The target is the bacterial large ribosomal subunit protein uL23: MSKFTGELLAYKIIKRPIFTEKANDLLTWNTYVFEVSKDANKFQIRHAIEEIFGVKVTKVNTSNYLGKMRRVRKQVGKTPDWKKAMITVAQGQVIPLFEGM

The starting binder is a nanobody (VHH): QVQLQESGGGLVQAGGSLRLSCAGSGRLSDFNAVAWFRQAPGKEREFVSSIYFKGDYLVYRDSVKGRFTIARDNAANAVYLQMNSLKPEDTAVYYCAAVRKGSRYYYWGQGTQVTVSS

Co-folded model of the target and the binder:
């Protein structure tokens, strides 16, 4: 049974890791970048990361991004809005992401 | 020490499907996550897909998204990679890897060959 008061399941909160050049630079600061649910707050993101990866999160920063208008096959569509999270973990801990291997 | 073993590889024509299996000598549920990698001749090993067991968190390489599906079966003590709409560029040796919670040590399987003919 889901917990009371608006708890989101972890797989609905954390969508995918982001591996841009900027994001890779943040790894030297124990900081990982993820795309997250636009509806998730910092506390939900922290708990989801800690549950999925078994690490202690010390800081969460988020940024909201609006979807862009795109023309696909001579039709106009808007890409979905999304949220980025920068997640710092405790010194000595690592989020075991396979894509960075 | 846990040993991982891949199976389900083989020869298939383009557009076909294969299902790879990753099984361990120990319980896979004791791991935090399992992933699939692949390596074509003369190329570097590349990430394909991963599943994190708590929260059922899934990641896919962009080039396989929508074609490949990773899933866990706890009763069978296995992780599967369902590969649909296969292309010749998917030809590679496929490896599974696993990591324990909080660990930097990755356990690797021996690999299974997947060959997609045009």
């Amino acid at each position: 049974m889901s917990k009371f008061t608006g708890e989101l399941l972890a797989y609905k909160i954390i969508k995918r890791p982001i591996f841009t050049e900027k994001a890779n630079d943040l790894l030297t600061w124990n900081t990982y970048v993820f795309e997250v649910s636009k509806d998730a707050n910092k506390f939900q993101i922290r708990h989801a990361i800690e549950e999925i990866f078994g690490v202690k999160v010390t800081k969460v920063n988020t940024s909201n991004y609006l979807g862009k208008m795109r023309r696909v096959r001579k039709q106009v569509g808007k890409t979905p809005d999304w949220k980025k999270a920068m997640i710092t973990v405790a010194q000595g801990q690592v989020i075991p992401l396979f894509e960075g291997m | 020490q846990v040993q991982l073993q891949e199976s389900g590889g083989g020869l298939v024509q383009a557009g076909g499907s294969l299902r790879l299996s990753c099984a361990g000598s120990g319980r896979l549920s004791d791991f935090n996550a399992v992933a699939w990698f692949r390596q074509a001749p003369g190329k570097e090993r590349e990430f394909v897909s991963s599943i994190y067991f708590k929260g059922d968190y899934l990641v896919y390489r962009d080039s396989v998204k929508g074609r490949f599906t990773i899933a866990r079966d706890n009763a069978a003590n296995a992780v599967y990679l369902q590969m649909n709409s296969l292309k010749p560029e998917d030809t590679a040796v496929y490896y599974c890897a696993a990591v324990r919670k909080g660990s930097r040590y990755y356990y690797w399987g021996q690999g299974t060959q997947v060959t997609v003919s045009s």

The site is a largely hydrophobic patch that includes target Ile14, Ile52, Phe53, Pro96, Phe98 and Met101. Target Phe98 lies among binder Ala33, Ala35, Phe37, Phe47, Ser50, Tyr52, Val99 and Tyr106, while CDR2 meets the helical target residues Glu51 to Phe53. Numbering runs sequentially along each chain and follows no antibody scheme.

All structures and binding effects here are computed, not measured. Each variant is compared with the reference, the best design so far.

## Variant 1

The CDR2 pair p.Tyr52Ser/p.Lys54Arg is predicted to weaken binding greatly. In the reference, binder Tyr52 rests against target Ile52, Phe53, Pro96 and Phe98 and hydrogen-bonds to the Pro96 backbone, while binder Lys54 touches target Glu51. The variant has no reliable pose. Losing the ring is a likelier cause than exchanging basic residues, but neither is isolated.

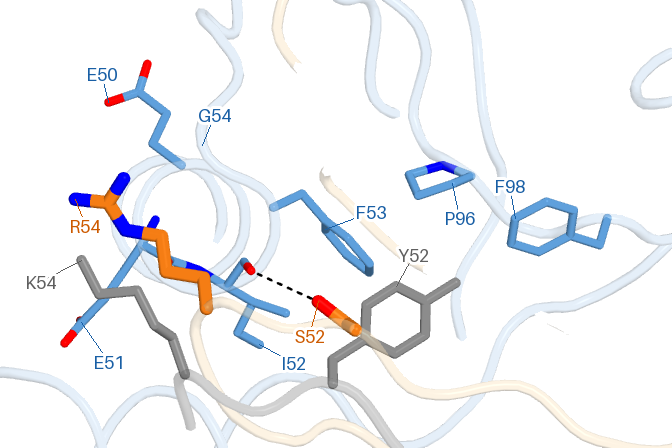
Binder p.Tyr52Ser/p.Lys54Arg, with old side chains gray, new ones orange, and target residues, including Glu51, Phe53 and Phe98, blue. Throughout, dashed lines are the polar contacts of just the one model drawn; the text counts only contacts that most of the models share.

## Variant 2

With p.Tyr52Ser/p.Gly55Ser, the nanobody is expected to be a much weaker binder. Binder Gly55 only grazes target Ala10 and Tyr11 in the reference. No dependable complex emerges, and suspicion again falls on serine being too small to replace binder Tyr52.

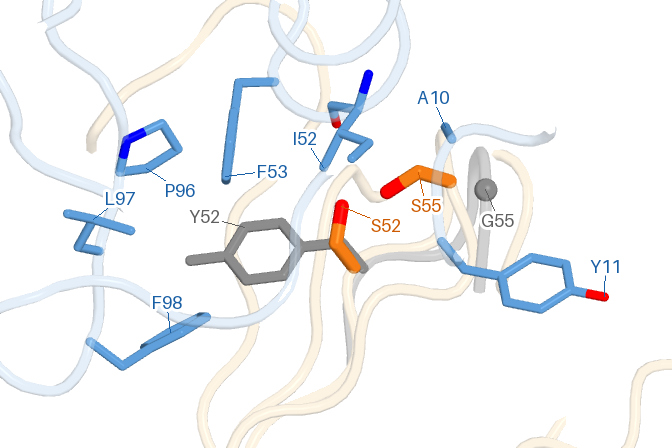
Binder p.Tyr52Ser/p.Gly55Ser laid onto the reference pose, near target Tyr11, Phe53 and Phe98.

## Variant 3

The replacements p.Val59Arg/p.Tyr105Asn are predicted to improve binding. Binder Val59 in CDR2 contacts target Pro17. The longer, positively charged arginine lies along target Arg16, hydrogen-bonds to the Lys15 backbone and forms a salt bridge with Glu99. CDR3 position 105 has no lasting target contact before or after, so arginine probably supplies the gain, though it is not tested alone. Both replacements enter the reference.

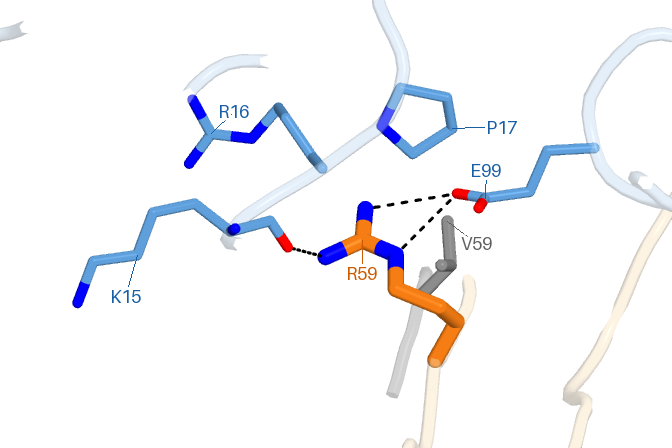
Binder p.Val59Arg with target Lys15, Arg16, Pro17 and Glu99.

## Variant 4

Combining p.Ala33His/p.Tyr57Val is predicted to be severely damaging. Binder Ala33 in CDR1 sits against target Phe98, and binder Tyr57 in CDR2 covers target Tyr11, Ile14, Ile52 and Phe53. Histidine may crowd the first spot and valine underfill the second, but the variant cannot be placed reliably.

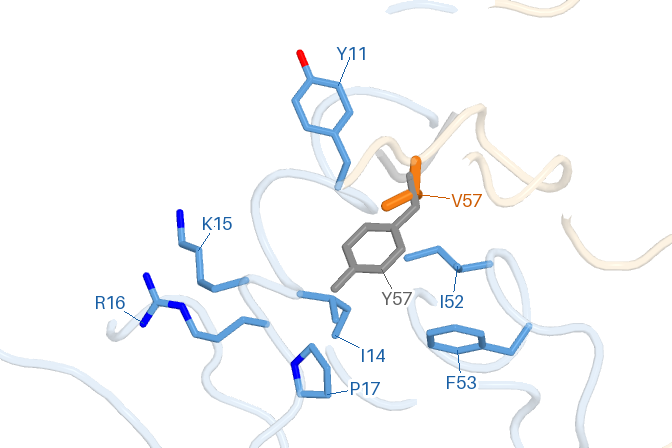
Binder p.Tyr57Val overlaid on the reference pose, with target Tyr11, Ile14, Ile52 and Phe53.

## Variant 5

The set p.Ala33Leu/p.Ser50Gln/p.Gly55Arg is predicted to diminish binding sharply. Binder Ala33 and, more loosely, Ser50 border target Phe98, while binder Gly55 skims target Glu7 and Tyr11. Every replacement adds bulk, so crowding is plausible, although no trustworthy pose is available to show it.

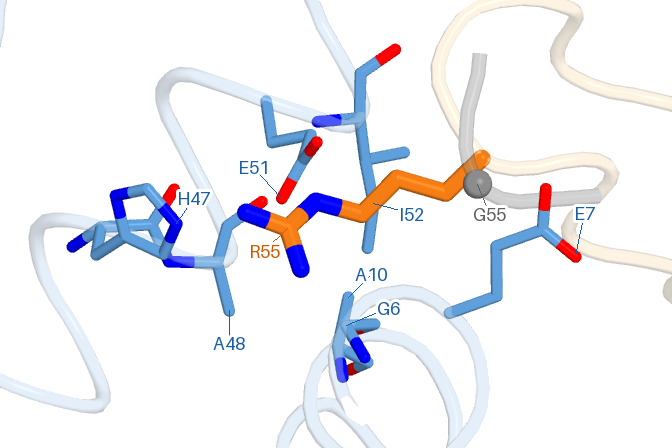
Binder p.Gly55Arg placed on the reference pose, near target Glu7, Ala10 and Glu51.

## Variant 6

Introducing p.Tyr52Arg/p.Ala97Thr/p.Arg104Ser is predicted to impair binding heavily. In the reference CDR3, Ala97 brushes target Phe98 and Arg104 leans on target Val94. The new contacts are uncertain, but a charged arginine seems poorly suited to the hydrophobic surface under binder Tyr52.

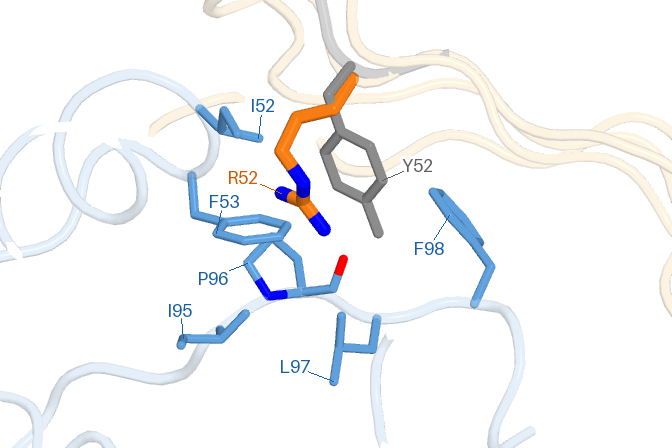
Binder p.Tyr52Arg laid onto the reference pose, with target Ile52, Phe53, Pro96 and Phe98.

## Variant 7

The design carrying p.Val34Ala/p.Ser50Ala/p.Tyr52Phe is expected to be a far weaker binder. Phenylalanine keeps the ring of binder Tyr52 but lacks the hydroxyl that presumably bonds to the target Pro96 backbone. Binder Val34 and Ser50 hardly reach target Phe98, yet may support the nanobody's local shape. With no settled pose, these explanations remain open.

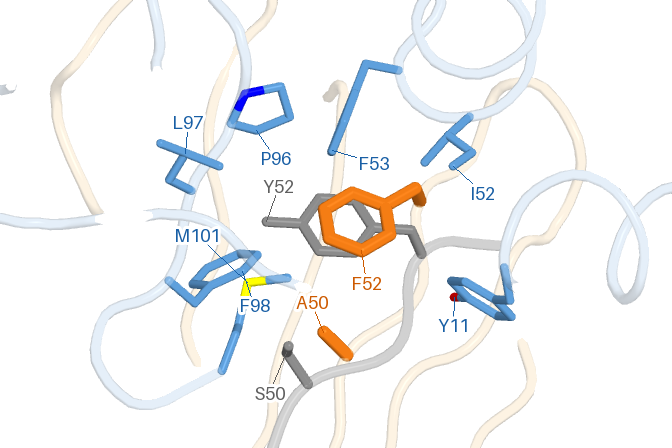
Binder p.Ser50Ala/p.Tyr52Phe beside target Phe53, Pro96 and Phe98.

## Variant 8

Together, p.Ala33Gly/p.Val99Ile/p.Tyr106Phe are predicted to weaken binding drastically. In CDR3, Val99 meets target Pro96, while Tyr106 contacts target Pro96, Phe98 and Met101 and hydrogen-bonds to the Leu97 backbone. The variant, which has no convincing pose, loses that tyrosine's hydroxyl and the binder Ala33 methyl beside target Phe98. Either loss could contribute.

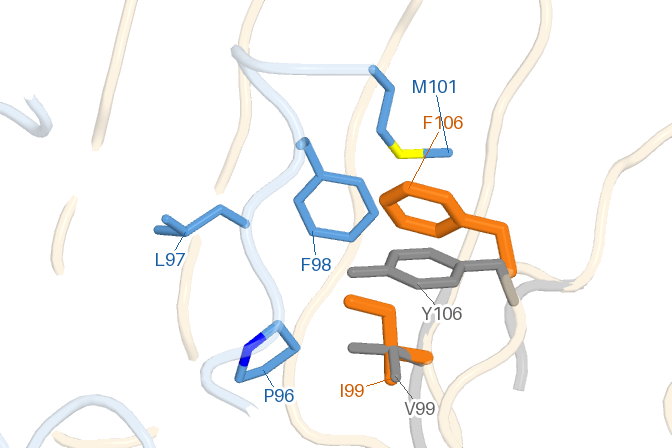
Binder p.Val99Ile/p.Tyr106Phe overlaid on the reference pose, with target Pro96, Leu97, Phe98 and Met101.

## Variant 9

In CDR2, p.Tyr52Pro/p.Gly55Ala/p.Asp56Trp is predicted to be highly damaging. Replacing binder Asp56 removes a negative charge near target Glu7, but proline removes the Tyr52 ring and may distort the binder's backbone. The complex is too uncertain to divide the blame.

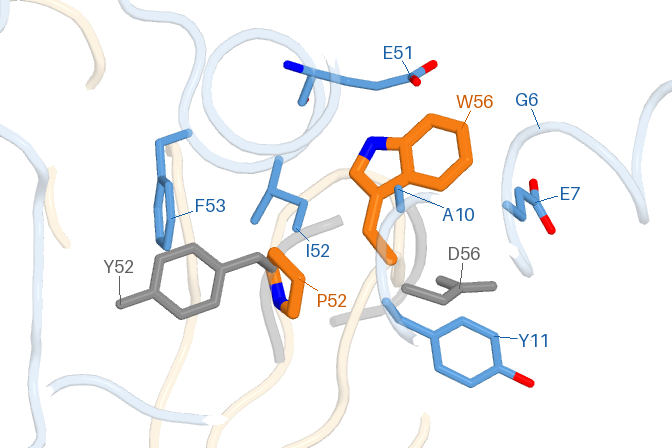
Binder p.Tyr52Pro/p.Asp56Trp placed on the reference pose, near target Glu7, Tyr11, Ile52 and Phe53.

## Variant 10

The CDR3 set p.Val99Ile/p.Arg104Ser/p.Tyr106Phe is predicted to diminish binding. Binder Ile99 reaches target Phe98 as well as Pro96, and binder Ser104 still meets target Val94. Binder Phe106 retains the ring contacts but loses the hydrogen bond to target Leu97, and binder Tyr52 stops packing against target Pro96. The missing bond may contribute, though no replacement is isolated. The much larger drop in variant 8 hints that p.Ala33Gly is costly.

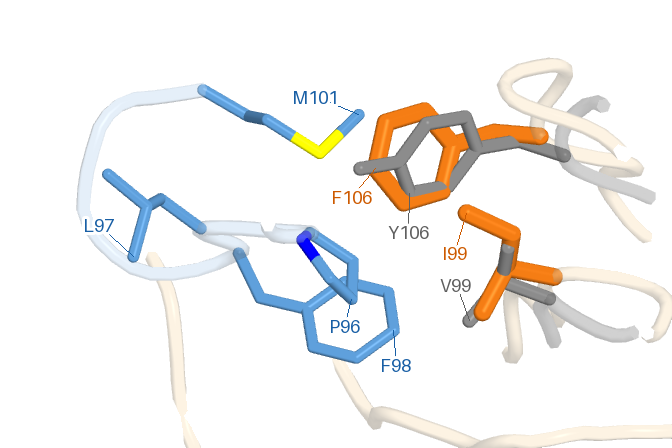
Binder p.Val99Ile/p.Tyr106Phe with target Pro96, Leu97, Phe98 and Met101.

## Variant 11

Making p.Asn32Asp/p.Tyr52His/p.Tyr57Ser is predicted to impair binding severely. In the reference, CDR1 Asn32 hydrogen-bonds to the target Phe53 backbone. The variant puts a charge there and shrinks both side chains covering target Ile52 and Phe53. It gives no credible pose, plausibly because so much hydrophobic cover is lost.

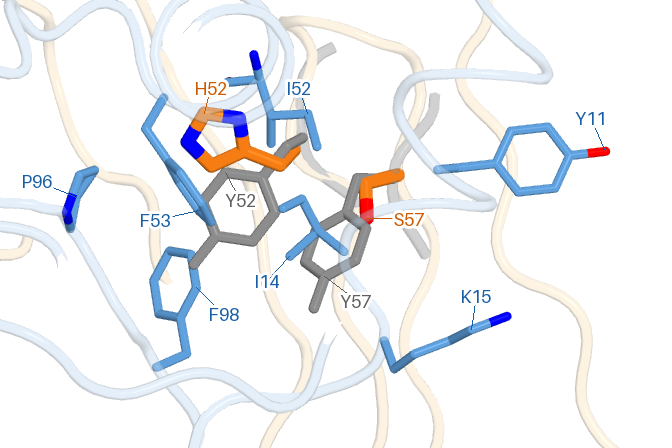
Binder p.Tyr52His/p.Tyr57Ser laid onto the reference pose, with target Ile14, Ile52, Phe53 and Phe98.

## Variant 12

With p.Val34Thr/p.Asp56Ala, the design is expected to be a weaker binder. Binder Thr34, like valine, only grazes target Phe98. Binder Ala56 sheds the like charge near target Glu7 and lightly touches Tyr11. These contacts do not explain the decline.

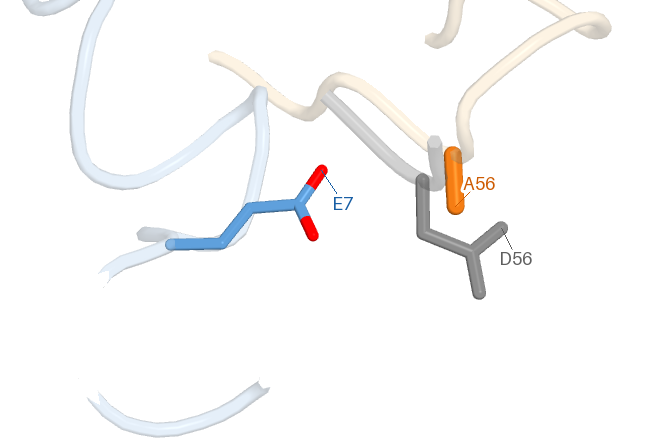
Binder p.Asp56Ala with target Glu7.

## Variant 13

The combination p.Val34Thr/p.Ala35Arg/p.Gly55Thr is predicted to weaken binding greatly. Binder Val34 and Gly55 make only marginal contact, whereas Ala35 in CDR1 sits directly against target Phe98. A long, charged arginine probably cannot fit there, although the variant's pose is unresolved.

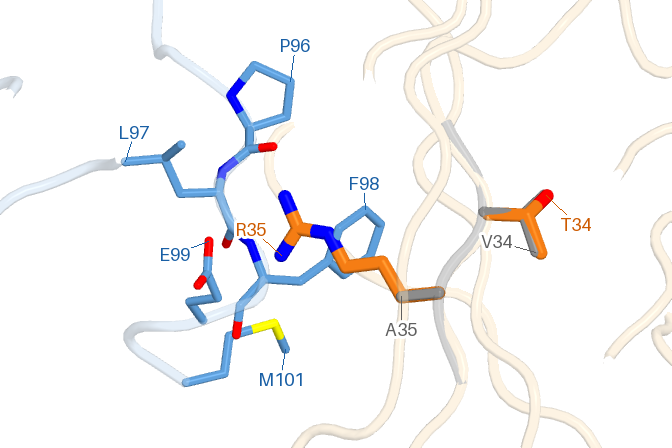
Binder p.Val34Thr/p.Ala35Arg overlaid on the reference pose, near target Phe98, Glu99 and Met101.

## Variant 14

The set p.Phe31Met/p.Asn32Leu/p.Tyr57Phe is predicted to strengthen binding. In CDR1, position 31 has no persistent contact either way, while Leu32 trades a backbone hydrogen bond for hydrophobic contact with target Phe53 and Pro96. Binder Phe57 keeps target Ile14, Ile52 and Phe53, exchanging Tyr11 for Lys15.

Elsewhere, binder Val99 gains target Phe98 and binder Lys101 gains target Gly54, while binder Tyr52 loses its packing against target Pro96. Leucine's fit to this nonpolar surface is a plausible but unproven cause. All three replacements are carried forward.

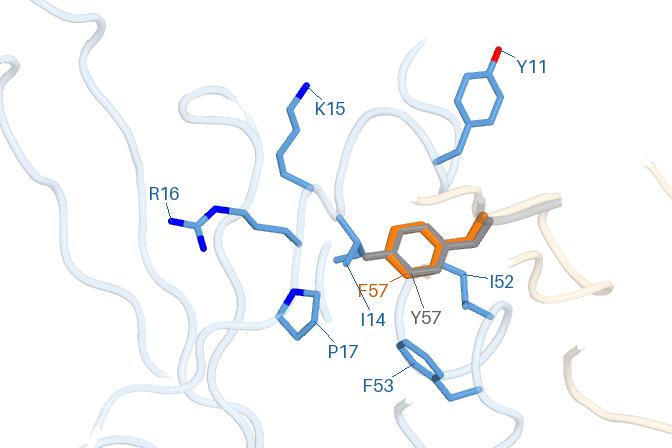
Binder p.Tyr57Phe with target Tyr11, Ile14, Lys15, Ile52 and Phe53.

## Variant 15

The pair p.Phe57Gln/p.Gly102Ala is predicted to be very damaging. Polar glutamine replaces the ring lying against target Ile14, Lys15, Ile52 and Phe53. Alanine adds a methyl where CDR3 Gly102 skims target Val94 and Pro96. No reliable pose results, and either the lost ring or an altered loop could be responsible.

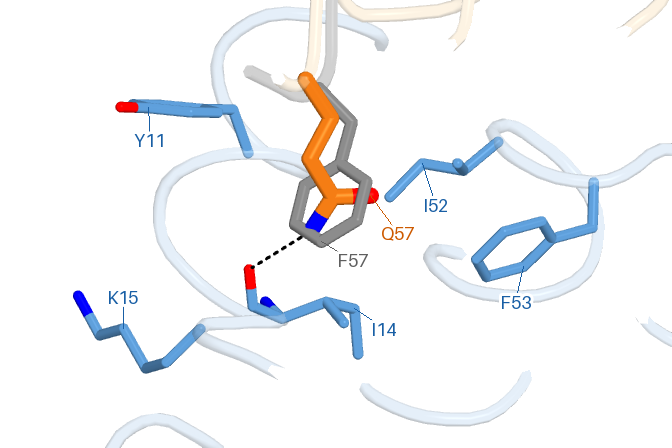
Binder p.Phe57Gln with target Ile14, Lys15, Ile52 and Phe53.

## Variant 16

Introducing p.Gly55Ala/p.Phe57Tyr/p.Lys101Ala is predicted to boost binding. Where binder Gly55 only brushes target Tyr11 and Glu51, alanine settles against Glu51 and Ile52. Restored binder Tyr57 regains target Tyr11 in place of Lys15. In CDR3, Ala101 gives up lysine's packing against target Gly54 and merely grazes Phe53 and Gly54. The methyl at binder position 55 may fill a small gap, but its share is unknown. All three replacements are kept.

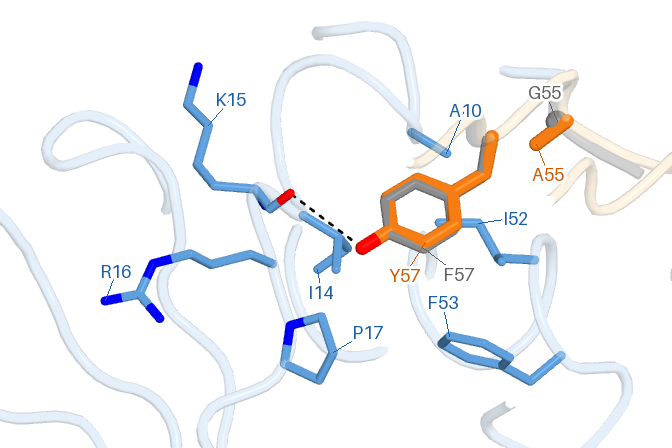
Binder p.Gly55Ala/p.Phe57Tyr with target Ile14, Lys15, Ile52 and Phe53.

## Resulting design

Variant 16 is the overall best and is expected to be a much stronger binder than the start, with a confidently modelled interface. Its net changes are p.Phe31Met/p.Asn32Leu/p.Gly55Ala/p.Val59Arg/p.Lys101Ala/p.Tyr105Asn.

Its sequence is: QVQLQESGGGLVQAGGSLRLSCAGSGRLSDMLAVAWFRQAPGKEREFVSSIYFKADYLRYRDSVKGRFTIARDNAANAVYLQMNSLKPEDTAVYYCAAVRAGSRNYYWGQGTQVTVSS

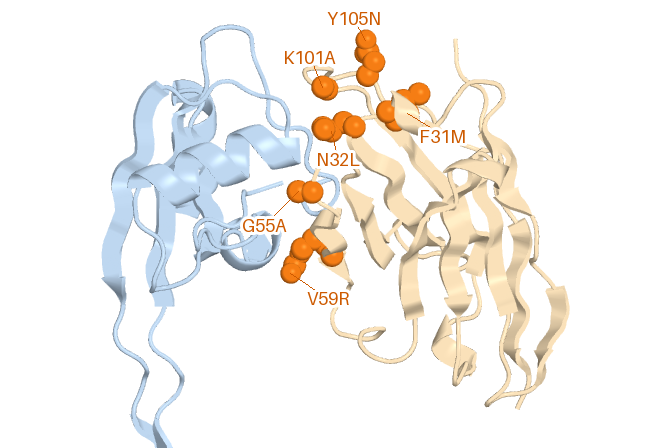
The whole final complex, with the target pale blue, the binder pale orange, and side chains that differ from the start as orange spheres.

## What the target wants

The predictions favor a hydrophobic cradle for target Phe98, with small alanines at binder positions 33 and 35 surrounded by binder Phe37, Phe47, Val99 and Tyr106. Framework Trp108 helps cover target Met101. They also favor tyrosine at binder position 52, which combines ring packing with a backbone hydrogen bond, and either tyrosine or phenylalanine at 57, over target Ile14, Ile52 and Phe53.

Around this core, the preferred binder has nonpolar Leu32 on target Phe53 and Pro96, compact Ala55 against the target helix, and Arg59 paired with target Glu99.

Because replacements always come in groups, these individual roles are inferred. The predictions argue against replacing binder Tyr52, losing the ring at 57, resizing 33 or putting a bulky charge at 35, and less firmly against removing the Tyr106 hydroxyl.